Nanobody variants against an ArsR family regulator

The target, an ArsR family transcriptional regulator from Alphaproteobacteria (possibly one domain of it): MIWPVRQVATEKRRLEVLRYLASVGGYEANASLIKEHLRYVGVPTSGDELDACLMWLADFDLVIPRRFVYSANAGQSSELIVRVTETGRDVAQGYQAVPGIMQPDP

The starting nanobody: QVQLQESGGGLVQPGGSLRLSCAASGFTFSSTNFRWYRQAPGEEREFVAFIGKSTGWTNYADSVKGRFTISRDNGKNTLYLQMNSLKPEDTAVYFCVAALEPGERSWGQGTQVTVSS

The site combined a helical stretch of the target, bearing Asp51, Leu54, Met55, Asp59 and Phe60, with loop residue Asp61 and strand residues Pro65, Arg66 and Leu80. It offered both acidic groups and hydrophobic surface.

All structures and binding outcomes here were computed, not measured. Numbering is sequential along each chain, rather than by an antibody scheme. Substituted residues belong to the binder and the residues they touch to the target. Each variant was built on, and compared with, the incumbent, the best design up to that point.

1. R35M and T55S altered Arg35 in CDR1, which formed a salt bridge with Asp59 and a hydrogen bond to the Met55 backbone, and Thr55 in CDR2, which bonded to the Pro65 backbone and lay against Arg66. Predicted binding was greatly reduced. No reliable complex emerged, possibly because methionine offers an aspartate neither charge nor a hydrogen-bond donor.

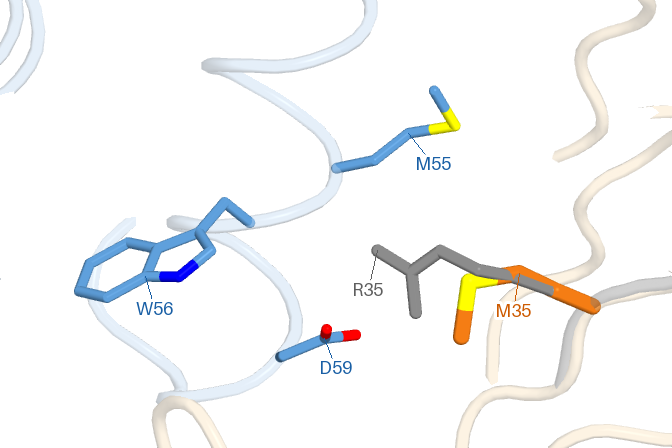
R35M laid onto the earlier pose, with the old side chain gray, the new one orange, and target Met55, Trp56 and Asp59 blue. In every panel, a dashed line is a polar contact in that particular model; the discussion ignores those that don't recur across predictions.

2. P102T and G103A changed CDR3, where Pro102 rested on Phe60 and Gly103 grazed it. Computed binding fell sharply, and the placement of the binder became uncertain. Proline and glycine have unusual backbone preferences, so replacing both may have reshaped the loop.

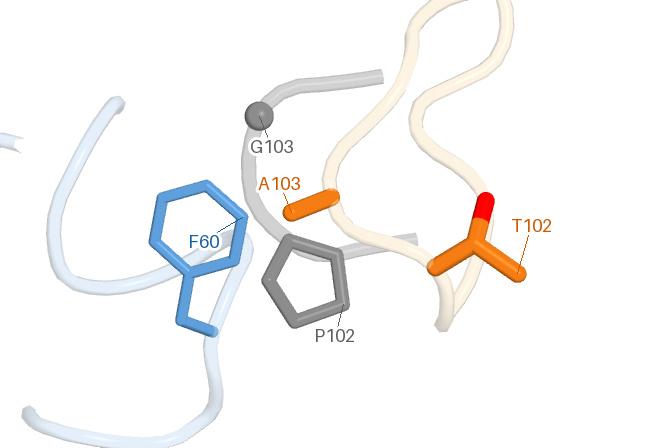
P102T and G103A laid onto the earlier pose, beside target Phe60.

3. G52H and T58I replaced two CDR2 residues: Gly52 had no stable contact, and Thr58 only brushed Arg67. The modelled interaction became much stronger, and this variant became the incumbent. His52 settled against Pro65, as did Thr55, while Ile58 made no lasting contact. The imidazole plausibly filled space beside the proline ring, though neither substitution was tried alone.

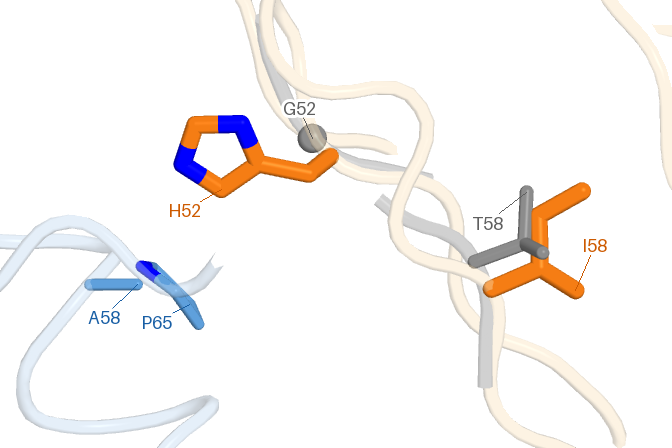
G52H and T58I, with target Ala58 and Pro65.

4. N33W and W57Y replaced CDR1's Asn33, hydrogen-bonded to Asp59, and CDR2's Trp57, which covered Leu54, Met55, Pro65 and Leu80. The result was a large predicted loss, without a dependable pose. Crowding at position 33 or a smaller ring over the hydrophobic patch could have been responsible.

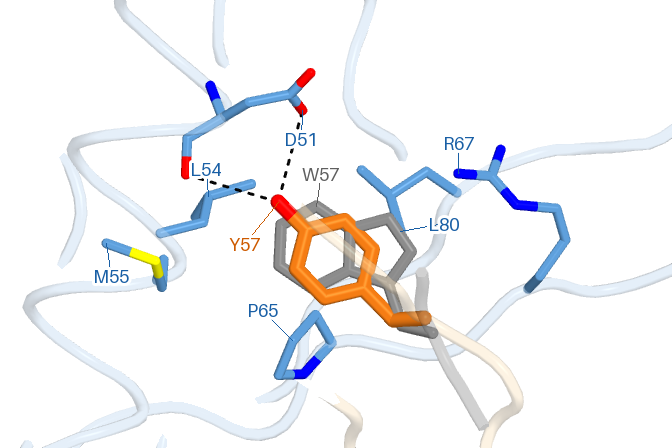
W57Y among target Asp51, Leu54, Met55, Pro65, Arg67 and Leu80.

5. F50L and N59T changed CDR2 residues facing the helix: Phe50 touched Met55, and Asn59 touched Asp51 and Met55. The variant was predicted to bind far more weakly and could not be placed reliably. Aromatic rings pair well with methionine, which leucine may not have reproduced.

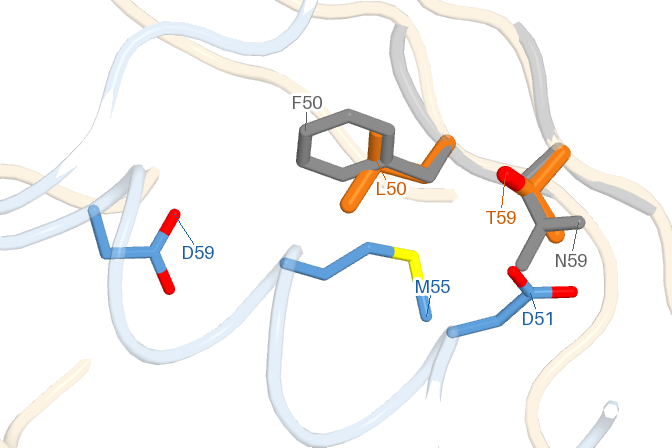
F50L and N59T laid onto the earlier pose, near target Asp51, Met55 and Asp59.

6. R35F and W57L removed the arginine paired with Asp59 and the indole spanning Leu54, Met55, Pro65 and Leu80. Computed binding dropped steeply, leaving no credible arrangement. Phenylalanine cannot donate a side-chain hydrogen bond and leucine covers much less surface, so both may have contributed.

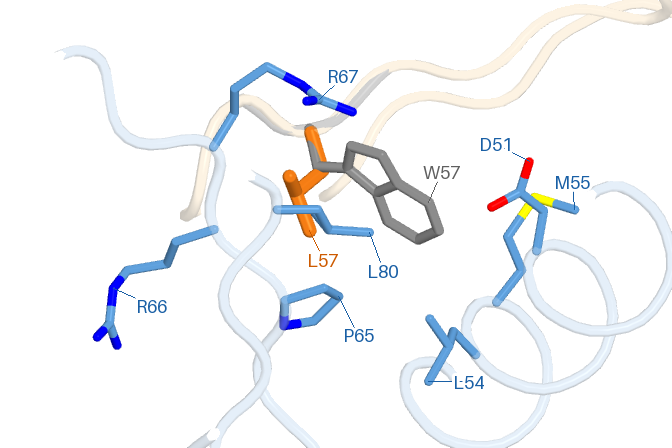
W57L laid onto the earlier pose, near target Leu54, Met55, Pro65 and Leu80.

7. F50G and G103M took away the ring on Met55 and added a side chain where glycine had skimmed Phe60. The modelled interaction weakened greatly, and the binding geometry was unresolved. A cavity beside Met55 or a disturbed CDR3 might explain this.

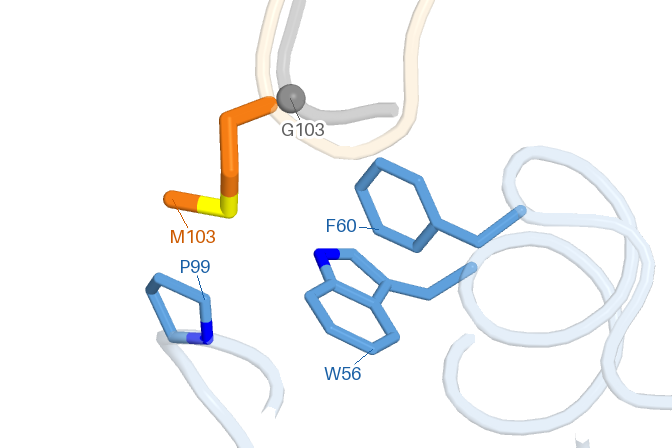
G103M laid onto the earlier pose, near target Trp56, Phe60 and Pro99.

8. F50N and E101N replaced Phe50, on Met55, and CDR3's Glu101, marginally in contact with Phe60. Predicted binding was much reduced. Both asparagines kept those contacts, but the binder's Thr55 lost its packing on Pro65, and its Asn59 left Asp51. Asn33 traded its bond to the Asp59 side chain for bonds to that residue's backbone and to Asp61. The smaller residue at 50 may have let the interface shift.

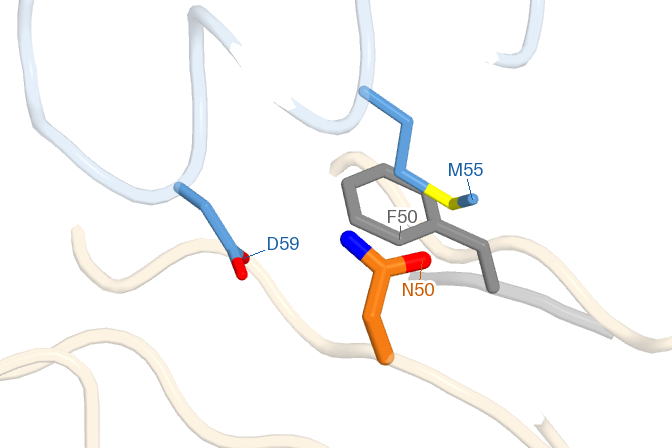
F50N with target Met55 and Asp59.

9. N59D and P102A altered the asparagine against Asp51 and Met55 and the proline against Phe60. Predicted binding was essentially unchanged, and the incumbent stayed. The binder's new aspartate kept both contacts despite the like charge of Asp51, while Ala102 hardly reached Phe60. Close packing by Pro102 therefore seemed dispensable.

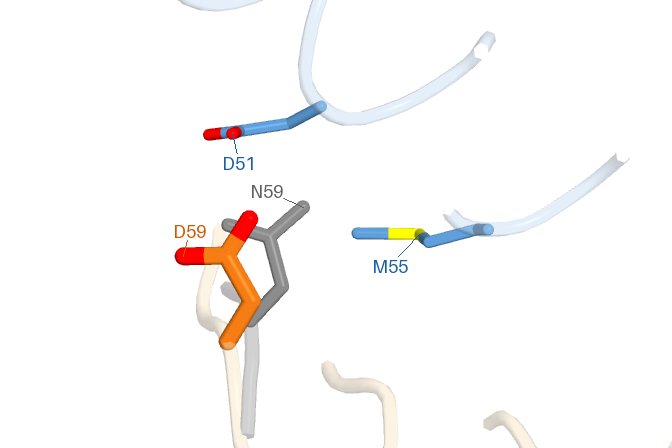
Binder substitution N59D with target Asp51 and Met55.

10. P102F and G103F put aromatic rings in place of the proline on Phe60 and the glycine at its edge. Computed binding went down. Phe103 reached Phe60 and Val98, but Phe102 found no steady partner. The new packing perhaps failed to repay a change in loop shape.

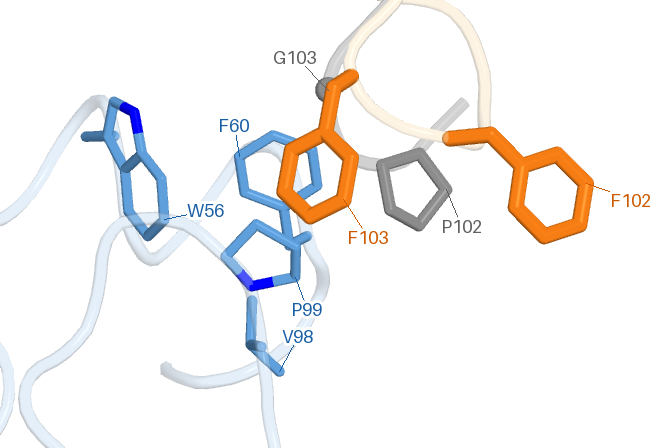
P102F and G103F with target Trp56, Phe60, Val98 and Pro99.

11. W57F and G103F replaced the tryptophan over the hydrophobic patch and the glycine beside Phe60. A large predicted loss followed. Phe57 retained Pro65 and Leu80 but lost Leu54 and Met55, while Phe103 met Phe60, Val98 and Pro99. A single ring was apparently too small to bridge helix and strand.

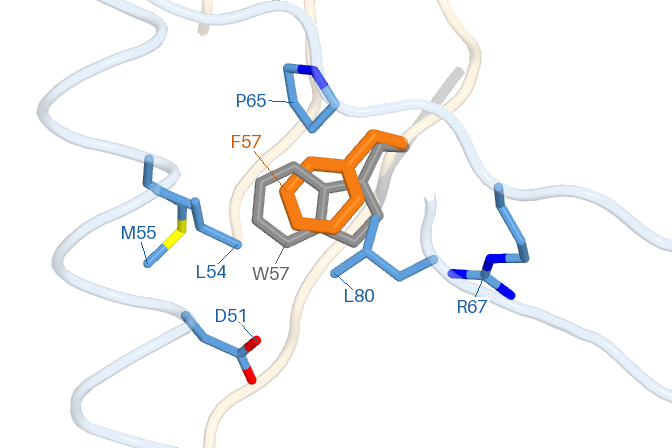
W57F among target Leu54, Met55, Pro65 and Leu80.

12. R35Y and E101Q changed the arginine salt-bridged to Asp59 and the glutamate just reaching Phe60. The modelled interaction held about level, so neither was kept. Tyr35 leaned on Asp59 and hydrogen-bonded to it, while Gln101 had no stable contact. A long, neutral donor could apparently stand in for the positive charge.

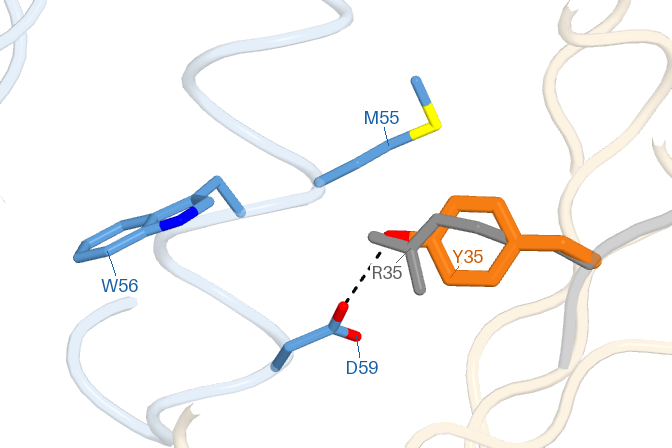
R35Y with target Met55, Trp56 and Asp59.

13. R35S and T55S shortened Arg35, paired with Asp59, and Thr55, which touched Pro65 and Arg66. This variant was predicted to bind more weakly. Ser35 made no steady contact, probably being too short to reach Asp59. Ser55 kept the backbone hydrogen bond and the Arg66 contact but, lacking the methyl group, no longer packed against Pro65.

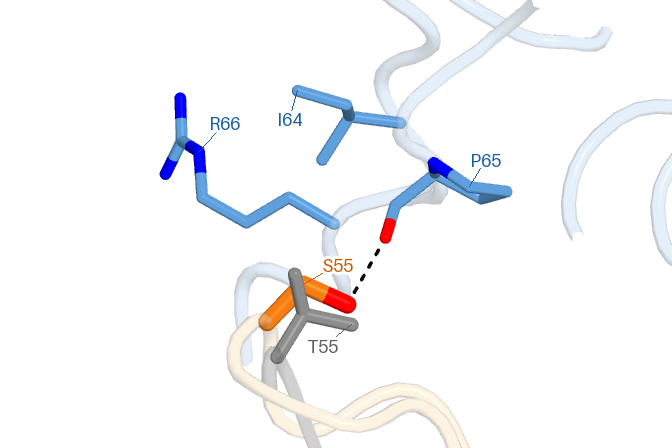
T55S with target Ile64, Pro65 and Arg66.

14. A99N and R105H changed two CDR3 neighbours of Asp59: Ala99 lay against it and Arg105 formed a salt bridge. Predicted binding was improved, and both were carried forward. Asn99 kept the packing, His105 hydrogen-bonded to Asp59, and Trp57 gained a contact with Asp51. With Arg35 already supplying charge, compact polar groups may have fitted better than a second arginine.

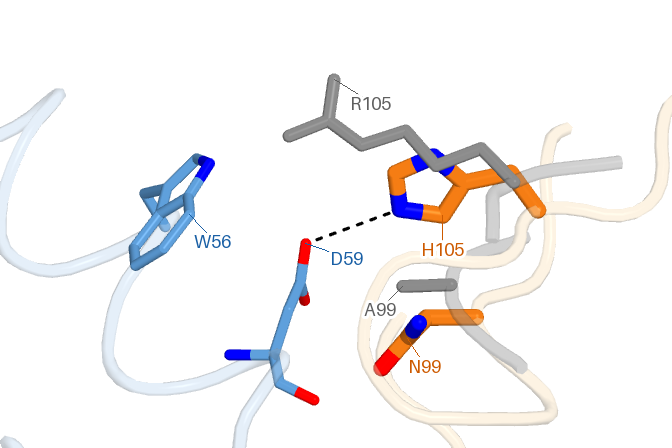
A99N and R105H with target Trp56 and Asp59.

15. H52N and P102V replaced the histidine on Pro65 and the proline on Phe60. Computed binding went down a long way. Asn52 only grazed Ala58 and Pro65, although Val102 still met Phe60 and the binder's Asn99 gained a hydrogen bond to Asp59. This supported a packing role for His52, though valine may also have strained CDR3.

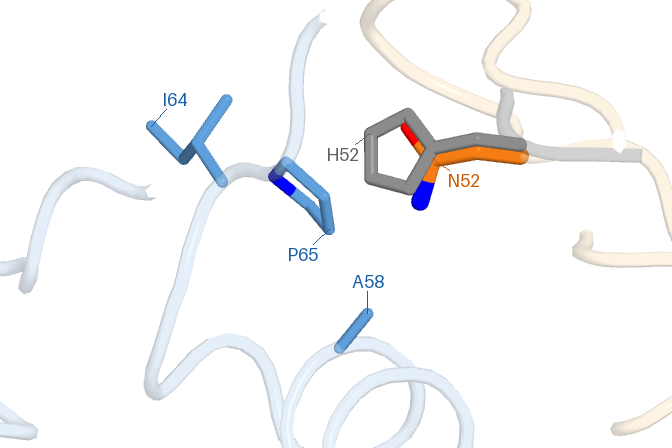
H52N with target Ala58, Ile64 and Pro65.

16. F50K and P102N introduced polar side chains where rings had contacted Met55 and Phe60. Predicted binding was greatly reduced, with no trustworthy complex. Despite the acidic residues nearby, lysine was probably a poor match for methionine's nonpolar surface.

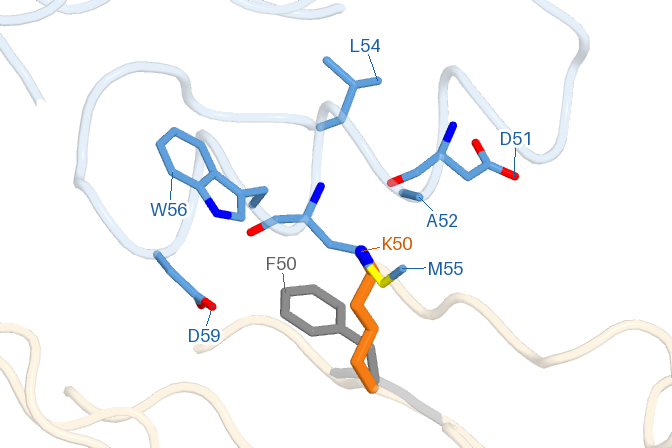
F50K laid onto the earlier pose, near target Asp51, Met55 and Asp59.

17. F50Y and W57E altered both CDR2 aromatics on Met55, of which Trp57 also touched Asp51, Leu54, Pro65 and Leu80. The modelled interaction became far weaker, and no pose was convincing. Glutamate would put negative charge on a hydrophobic patch beside Asp51, a likely penalty that obscured any effect of tyrosine.

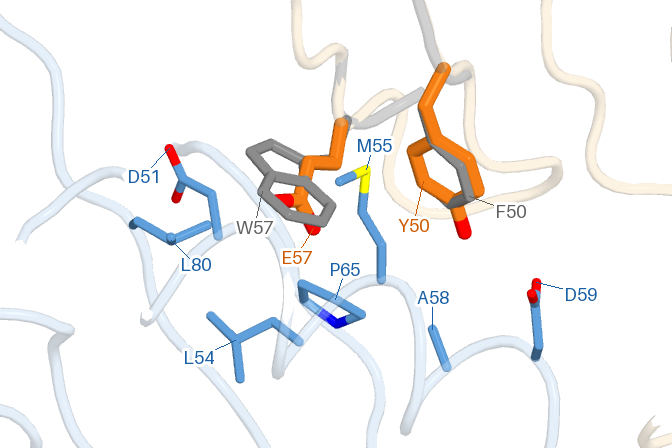
F50Y and W57E laid onto the earlier pose, near target Asp51, Leu54, Met55, Pro65 and Leu80.

18. W57L and P102Y shrank the residue bridging helix and strand and enlarged the one on Phe60. This brought a large predicted loss and an uncertain pose. As with every other Trp57 replacement, lost coverage was a plausible cause, though a second substitution again accompanied it.

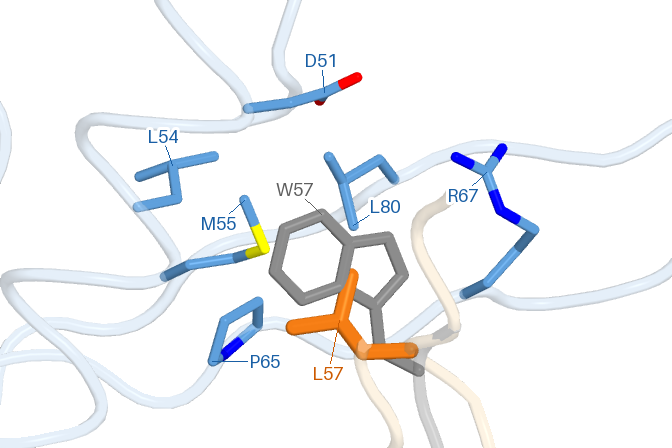
W57L laid onto the earlier pose, near target Asp51, Leu54, Met55, Pro65 and Leu80.

19. L100V and E104V replaced two CDR3 residues without stable target contacts. The variant was predicted to bind more tightly and became the incumbent. Neither valine engaged the target, but Gly103 gained a backbone-to-backbone hydrogen bond with Asp59, and His105 now packed against that residue. The effect was probably indirect: branched valines may have favored a better loop shape, and removing a glutamate may have eased repulsion from the acidic site.

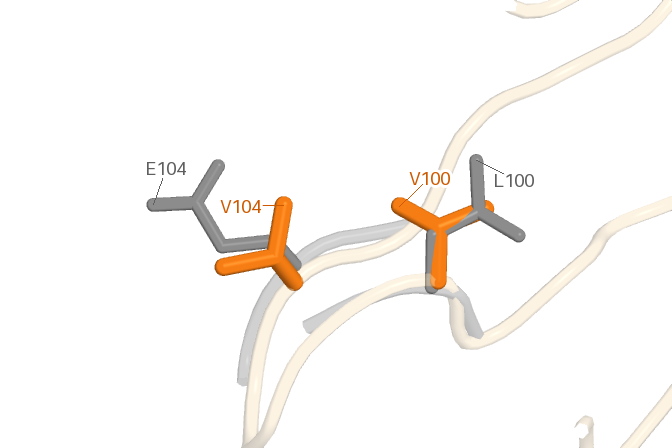
L100V and E104V, with no target residue close enough to be drawn.

The best design carried G52H, T58I, A99N, L100V, E104V and R105H. It had a confidently modelled interface and was predicted to bind far more tightly than the starting nanobody.

Its sequence: QVQLQESGGGLVQPGGSLRLSCAASGFTFSSTNFRWYRQAPGEEREFVAFIHKSTGWINYADSVKGRFTISRDNGKNTLYLQMNSLKPEDTAVYFCVANVEPGVHSWGQGTQVTVSS

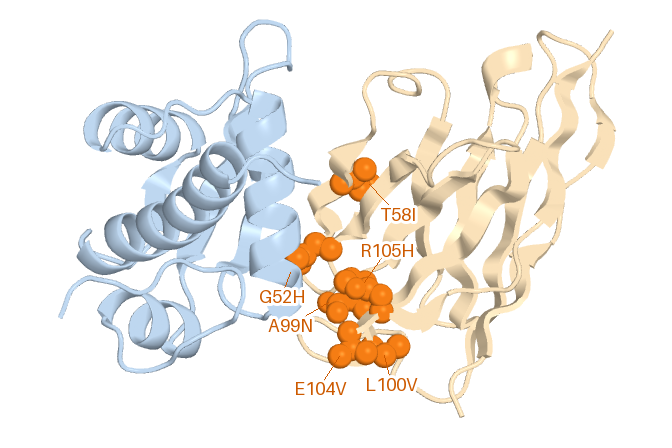
The whole final complex, with the target pale blue, the binder pale orange and side chains that differ from the start as orange spheres.

For this target, the predictions favored broad aromatic cover of the hydrophobic patch. Binder Trp57 spanned Leu54, Met55, Pro65 and Leu80, with Phe47 and Phe50 also on Met55. Every variant replacing Trp57 or Phe50 suffered a large predicted loss, although always with a second substitution. At the strand, the predictions favored Thr55 for its hydrogen bond and packing on Pro65, and histidine at 52, although its contact was not evident in the final model.

Around target Asp59, they favored hydrogen-bond donors with suitable reach: Asn33, Arg35 (or tyrosine), His105 and the Gly103 backbone, with Asn99 packed alongside. Binder Lys53 supplied a salt bridge to Asp61 but was never varied.

In CDR3, they favored valines at 100 and 104, glycine at 103, and proline or alanine at 102. The changes to avoid were smaller or charged residues in place of the CDR2 aromatics, short or nonpolar residues at 35, and added bulk at 102 and 103, even where it created new contacts.